Our target is an EF-hand domain-containing protein from Eumetazoa.

Target sequence: MGGSQSAFTVEELKEYQELTYFTQKEILHCFKRFQQLDPTLVTYNNKNPQLPQKTILKLPELEVNPFRDRICKVFSSSHDGNMTFEDFLDMMSVFSENAPKTVKVEYAFRIYDFNEDDYICESDLKRVIDRLCGEDDKLSSEDTNSIVKKILLEADLDDDNQLSFAEFEHVISKAPDFLNAFRIRV

Starting binder: EEEEEEEEIEEFKKYLKDDKDIDAFLFFVAIVLLISVFDNDDDDFPLFFKLFRKIKKNFLKWIKKFRRRR

Structure prediction before any mutation:
Amino acid sequence: MGGSQSAFTVEELKEYQELTYFTQKEILHCFKRFQQLDPTLVTYNNKNPQLPQKTILKLPELEVNPFRDRICKVFSSSHDGNMTFEDFLDMMSVFSENAPKTVKVEYAFRIYDFNEDDYICESDLKRVIDRLCGEDDKLSSEDTNSIVKKILLEADLDDDNQLSFAEFEHVISKAPDFLNAFRIRV
Amino acid sequence: EEEEEEEEIEEFKKYLKDDKDIDAFLFFVAIVLLISVFDNDDDDFPLFFKLFRKIKKNFLKWIKKFRRRR
């Protein structure tokens, strides 16, 4: 009876450590946060249930994020925005301080790829811009189109009117420090 | 004018870089992408700056909501 106070065995925690950027203490903290989202369903006897997206979105870090639906979709192993504990742990790990910037950029690409075809097309870029501006303060369609065309003109190396991950990463890597671009000025 | 615009962009980038929330990261990546495409010598820089201010305004509104929930 007294030996069952931890949600996970040492072996389970080691497996999670190998698949995430977290320590065992951080994994246990994430489990408590997952459990707090639905304490009736998430128990020591049911540690990896699937929670609906609506429940996941109660997480403070996601509630205000303009891409919250995309984040849930990208990390959902069932591809519907619903998330198991393992999905939740992966998400929290990638967004933690522990994850490399290169991994975060890869996930940013997947989040911006709304139609999930491994490219960021014109419509995806329009959606990204609209989401960043917010519902009440969007640019005109004309201004948005001009920005999207400029992005694709400068970044689309093979002229297919969309960005592959390599093109996306290449554009970002050309300016690894935006300060350099602005340091030369006055 | 241009000096003020550059300072505003730099201050916001620094603010986003220091904030390690998921919200800040996705905004930071977007700003990085836009700045890498738009040169301040470009005829389109005023349009970029208009977009930048909208993004900044929206982000600050959302982070205020996030802090109030705490």
């Amino acid at each position: 009876m007294g030996g069952s106070q931890s949600a996970f065995t040492v072996e389970e925690l080691k497996e999670y450590q190998e698949l995430t950027y977290f320590t065992q203490k951080e994994i246990l903290h994430c489990f408590k946060r997952f459990q707090q989202l639905d304490p009736t369903l998430v128990t020591y006897n049911n540690k990896n249930p699937q929670l609906p997206q609506k429940t996941i979105l109660k997480l403070p870090e996601l509630e205000v994020n303009p891409f919250r639906d995309r984040i849930c979709k990208v990390f959902s192993s069932s591809h519907d925005g619903n998330m198991t504990f393992e999905d939740f742990l992966d998400m929290m790990s990638v967004f933690s301080e522990n994850a490399p910037k290169t991994v975060k950029v890869e996930y940013a690409f997947r989040i911006y790829d709304f139609n999930e075809d491994d490219y960021i097309c014109e419509s995806d870029l329009k959606r990204v811009i609209d989401r960043l501006c917010g519902e009440d303060d969007k640019l005109s369609s004309e201004d948005t189109n001009s920005i999207v065309k400029k992005i694709l003109l400068e970044a689309d190396l093979d002229d297919d009117n969309q960005l592959s991950f390599a093109e996306f990463e290449h554009v970002i890597s050309k300016a690894p420090d935006f300060l350099n671009a602005f340091r030369i000025r006055v | 004018e241009e000096e003020e615009e550059e300072e505003e962009i730099e201050e916001f980038k620094k603010y986003l870089k220091d904030d390690k929330d998921i919200d800040a990261f996705l905004f930071f990546v977007a700003i990085v992408l836009l700045i890498s495409v738009f040169d301040n010598d470009d005829d389109d820089f005023p349009l970029f700056f208009k977009l930048f201010r909208k993004i900044k305004k929206n982000f600050l509104k959302w982070i205020k909501k996030f802090r109030r929930r705490r």

Every structure and outcome here is computed, so each verdict reflects a prediction and never an experiment.

We begin with F25A and D41F in the binder, and the modelled interaction stays about the same. Phe25, in helix 2, lies against the target's Lys104, while the smaller alanine touches its Phe95. The new loop residue Phe41 reaches target Lys150, but the binder's Val37 and Phe38 lose that contact, so gains and losses may cancel. The starting design remains our baseline.

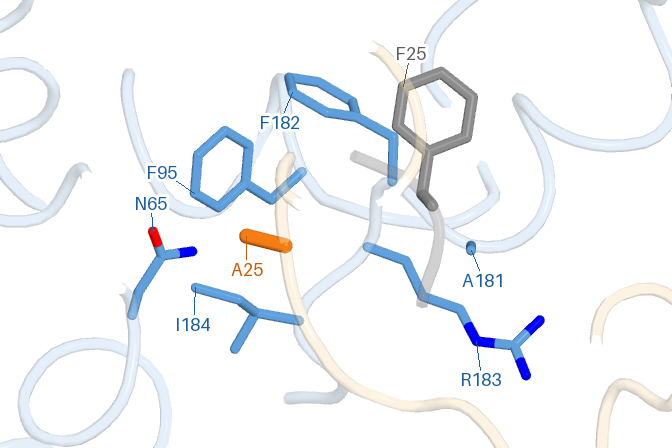
F25A near target Phe95, with the old binder overlaid on the new pose, the old side chain gray, the new one orange and target residues blue. The close-ups each come from a single predicted structure, whose polar contacts are dashed; only those that persist from model to model count as bonds in the text.

Trial 2 makes the loop mutations F38H and D42E, and the calculation is indifferent. The binder gives up Phe38's packing on target Ile147 and Lys150, along with Asp42's salt bridge to that lysine. Contacts appear elsewhere, including binder Leu33 on target Ile151, and perhaps compensate. Neither mutation is kept.

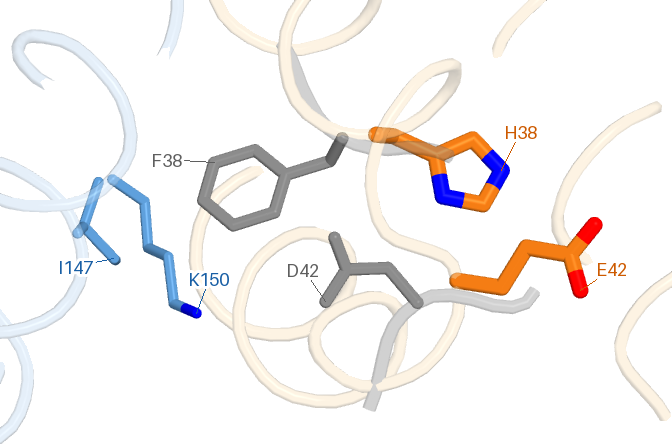
F38H and D42E beside target Ile147 and Lys150.

Next come K13W, F25E and V29Y, again with no clear change. In helix 1, Trp13 finds the target's Phe178 and Leu179. In helix 2, Glu25 pairs with target Lys104, and Tyr29 spreads beyond Ala108 to Lys104, Val105 and Ile172. More contact does not automatically mean a stronger prediction, and the baseline stands.

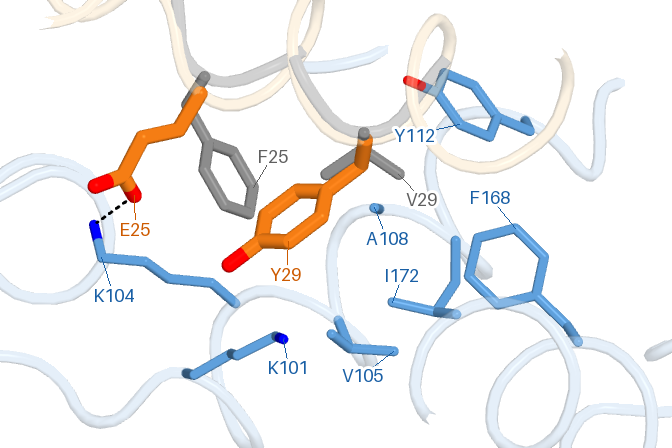
V29Y and F25E among target Lys104, Val105, Ala108 and Ile172.

With S36F and K54V, the modelled interaction holds level. Phe36 rests on target Val171, as serine did. In helix 3, valine cannot keep Lys54's salt bridge and hydrogen bond to target Asp137, but the binder's Lys61 pairs with nearby Asp136, possibly offsetting the loss. We keep neither.

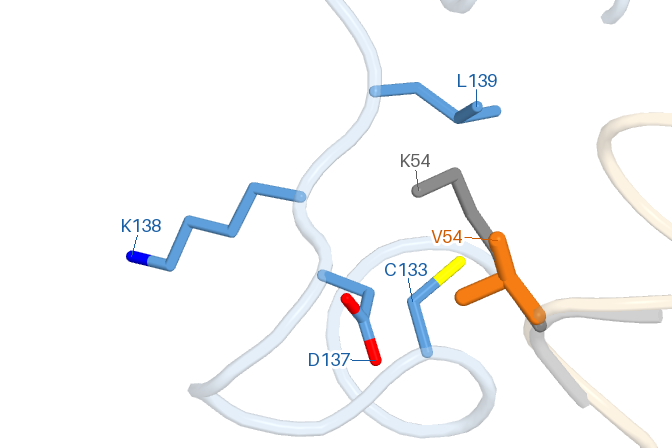
K54V next to target Cys133, Asp137, Lys138 and Leu139.

Trial 5 combines V29I with N40D, and the modelled interaction gets stronger. The binder's Val29 touched only target Ala108; isoleucine, one carbon larger, also reaches Val105 and Phe168. Binder Asp23 gains a salt bridge to target Lys104. Loop position 40 has no steady contact either way, so a snugger hydrophobic fit at 29 is the likelier explanation, though untested alone. Both mutations enter the baseline.

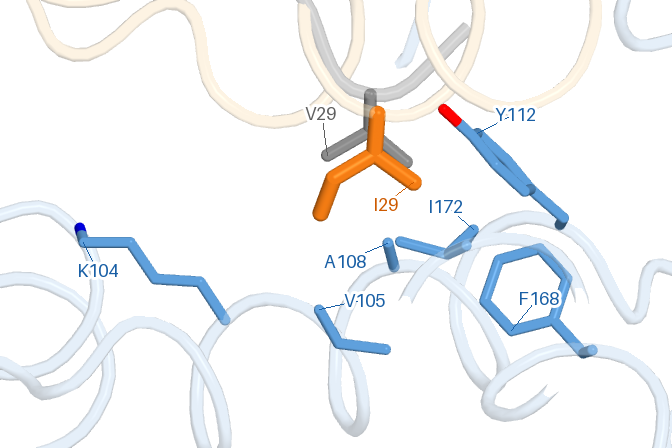
V29I among target Val105, Ala108 and Phe168.

Now F25M and L51Q: the calculation strongly disfavors them. The baseline's Phe25 sits on target Phe95, Lys104 and Ala108, and its Leu51, in helix 3, on Ile129, Leu139 and Ile147. The mutant has no reliable placement, so we cannot read its contacts. Since position 25 tolerated earlier substitutions, suspicion falls on putting polar glutamine into a greasy patch. We discard the pair.

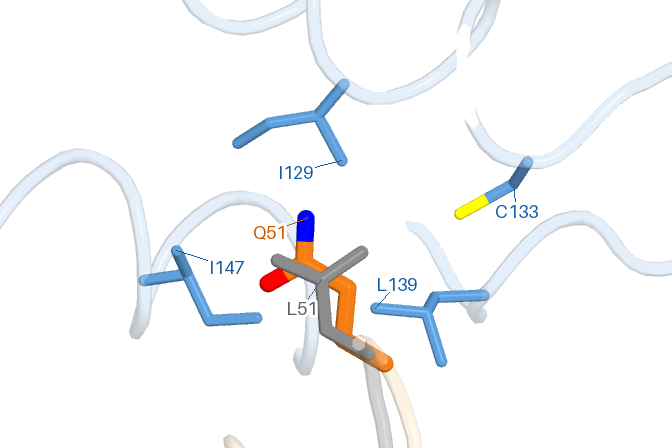
L51Q with target Ile129, Leu139 and Ile147.

Trial 7 brings L26Y, A30V and K50H, and the modelled interaction gets weaker. The binder's Leu26 nestles among target Phe67, Ile71, Ala108, Ile111 and Tyr112, with a backbone hydrogen bond to Tyr112. Tyrosine, perhaps too bulky, loses Phe67, Ile71 and Tyr112 and meets Phe95 and Phe182. Binder His50 also lacks the lysine's salt bridge to target Asp143. Val30 adds packing, but the set is dropped.

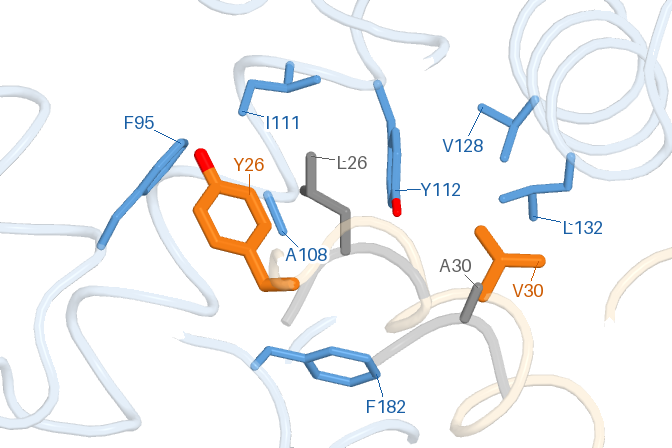
L26Y and A30V near target Phe95, Ile111, Tyr112 and Leu132.

What about A30F alone? The prediction hardly moves. Alanine, in helix 2, touches only target Leu132, while phenylalanine adds Tyr112, Val128 and Ile129, plus a backbone hydrogen bond to Tyr112. Binder Lys54 loses a hydrogen bond to target Asp137, but the contacts don't really explain the flat result. The baseline stays.

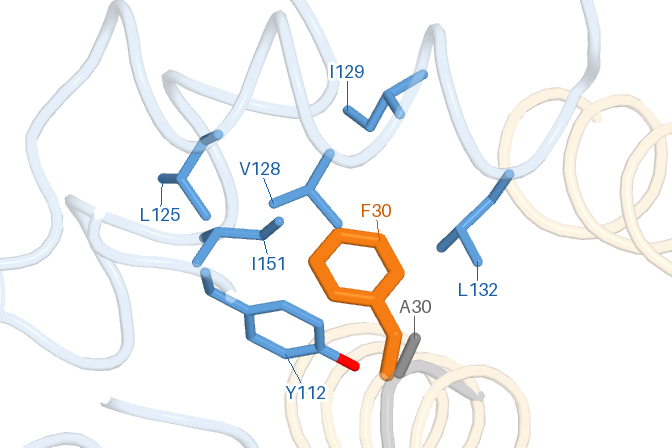
A30F among target Tyr112, Val128, Ile129 and Leu132.

Trial 9, with D23E, F38N and F66S, makes the modelled interaction much weaker. The binder shifts, and its loop residue 23 leaves target Phe95 and Lys104. Asn38 only grazes target Lys150, and Ser66, in helix 3, merely brushes Pro60 and Val64, where phenylalanine rested on Pro60 and Glu61. Histidine at 38 was tolerated, which points toward the other sites without settling it. None is retained.

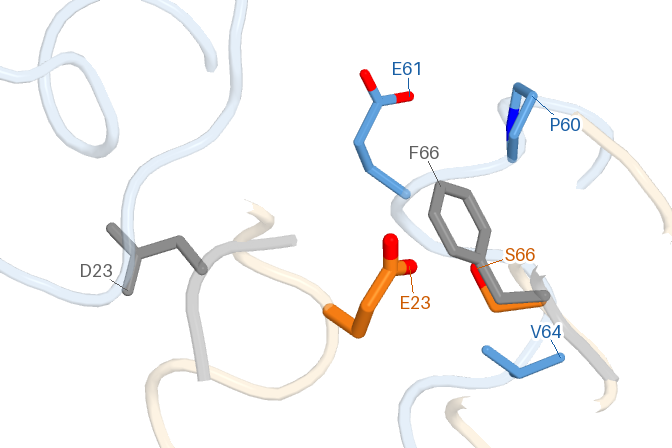
D23E and F66S with target Pro60, Glu61 and Val64, the old binder overlaid on the new pose.

A30F returns with I31V and V32T, and the calculation shows no preference. Phe30 makes the same contacts as before, and binder position 31 has no steady partner. The more polar Thr32 loosens valine's contact with target Ile172 at no evident net cost. We leave these behind.

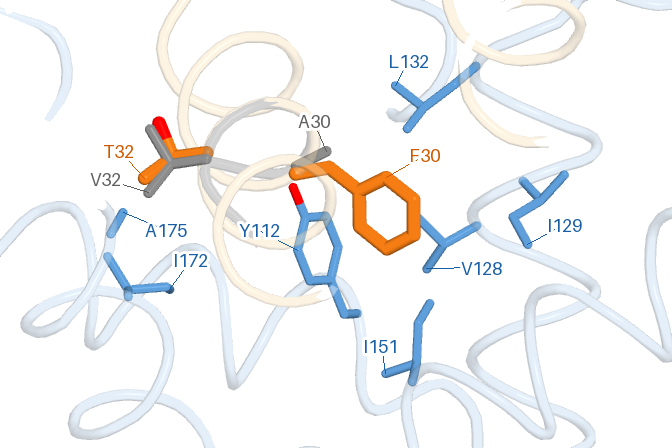
A30F and V32T near target Tyr112, Leu132, Ile172 and Ala175.

Trial 11 is K13L by itself, and it is favored by the calculation. This helix 1 residue trades a salt bridge with target Asp177 for packing on Phe178, while binder Lys61 pairs with target Asp136. A hydrophobic contact may be worth more here than an exposed ion pair, although tryptophan also reached Phe178, alongside other mutations, without a net gain. Leu13 joins the baseline.

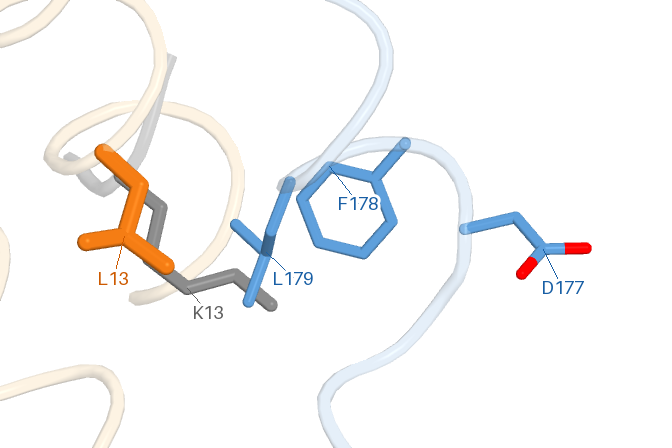
K13L beside target Asp177, Phe178 and Leu179.

With D23W, I35L and K50W, the modelled interaction weakens sharply. The binder moves: Trp23 lands on target Glu61, Val64 and Asn65, away from aspartate's partner Phe95, and binder Phe25 loses Phe95 and Ala108. Leu35 picks up target Phe178, but Trp50 forfeits the salt bridge to Asp143. Both replacements of Asp23 have accompanied a shifted pose, hinting that it helps seat the binder. We keep the baseline.

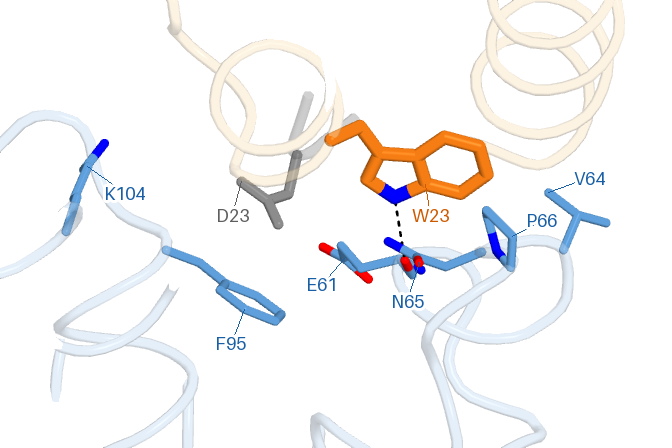
D23W with target Glu61, Val64, Asn65 and Phe95.

Trial 13, S36E, is neutral in the calculation. The binder's Ser36, in helix 2, hydrogen-bonds to the backbone of target Val171 and Ala175. Glutamate gives up those bonds and lies along Val171, Lys174 and Ala175, apparently an even trade. Serine stays.

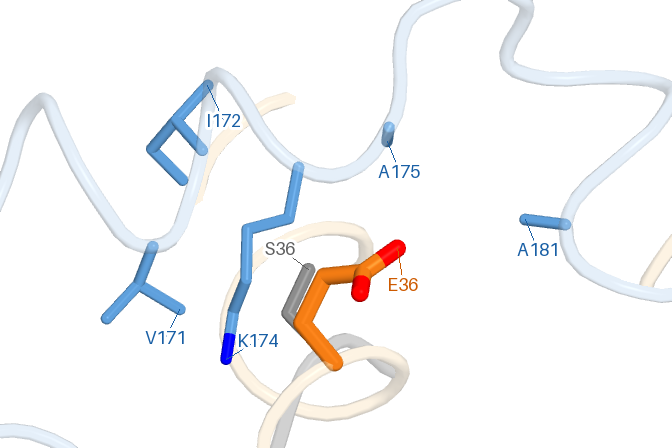
S36E beside target Val171, Lys174 and Ala175.

K17D reverses a charge in helix 1 and leaves the modelled interaction essentially unchanged. Lysine only skims target Phe178 and Ala181, and aspartate only skims Phe182, so there is probably little to win or lose. It is not carried forward.

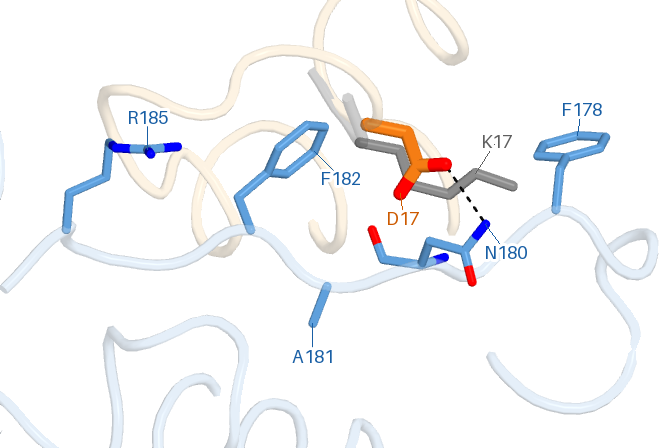
K17D near target Phe178, Ala181 and Phe182.

Trial 15 joins A30F to W62N and F66Y, and the modelled interaction gets stronger. Phe30 enters the same hydrophobic pocket, now also touching target Leu125. In helix 3, Asn62 replaces tryptophan's packing on target Val64 with a hydrogen bond to its backbone, and Tyr66 keeps Pro60 and Glu61 while adding Val64. A30F alone was neutral on an earlier baseline, so the gain may come from helix 3 or from the combination. All three are adopted.

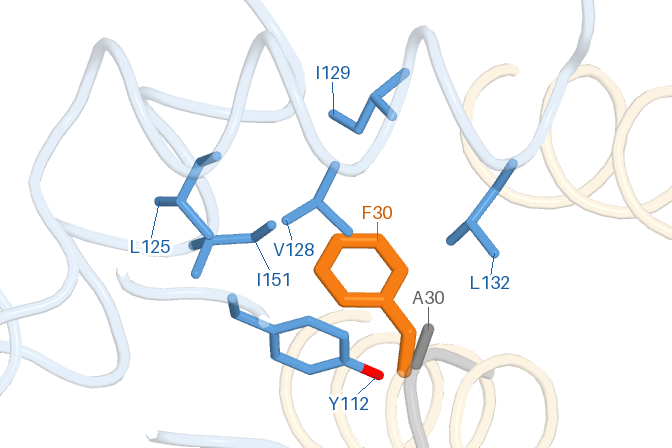
A30F among target Tyr112, Leu125, Val128, Ile129 and Leu132.

On this baseline, S36E again makes no appreciable difference. The binder exchanges serine's hydrogen bond to target Val171 for added packing on Lys174 and Ala175, and its Asp44 pairs with target Lys150. Position 36 seems permissive, and we retain serine.

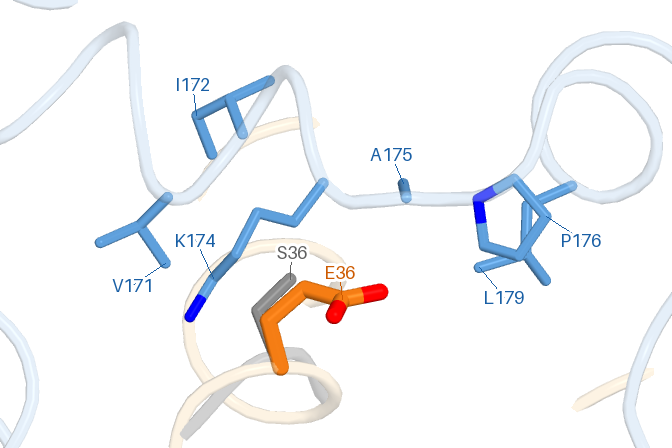
S36E next to target Val171, Lys174 and Ala175.

The best design is therefore the one from trial 15, carrying K13L, V29I, A30F, N40D, W62N and F66Y. It has a confidently modelled interface and a far stronger predicted interaction than the start.

Final binder: EEEEEEEEIEEFLKYLKDDKDIDAFLFFIFIVLLISVFDDDDDDFPLFFKLFRKIKKNFLKNIKKYRRRR

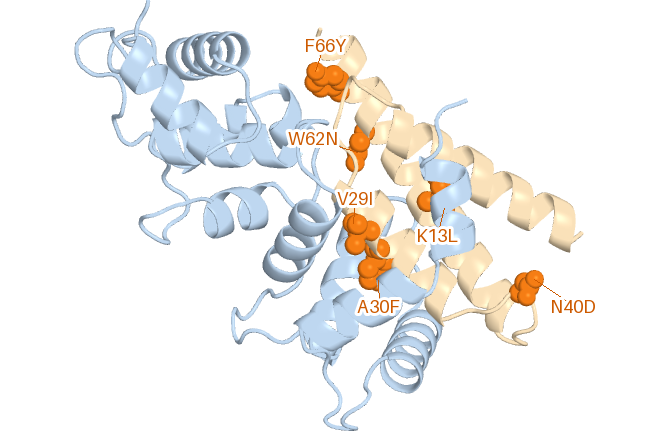
The final complex, with the target pale blue, the binder pale orange and side chains that differ from the start as orange spheres.

So what does this target want? The predictions favor a hydrophobic face on binder helix 2: leucine at 26 against target Phe67, Ile71 and Tyr112, isoleucine at 29 against Val105 and Phe168, and room for phenylalanine at 30 beside Val128 and Leu132. On helix 3, they favor leucine at 51 for target Ile129, Leu139 and Ile147, and the pairing of a hydrogen-bonding Asn62 with an aromatic Tyr66 near target Val64. Leucine is preferred to lysine at binder position 13, although it has no steady contact in the final model.

Around this core, the favored designs match charges: binder Asp23 with target Lys104, and binder Lys50 with target Asp143. Binder positions 17 and 36 look tolerant. The changes to avoid are replacing Asp23 or Lys50, enlarging Leu26, making position 51 polar and shrinking the ring at 66, remembering that each was disfavored only in company with other mutations.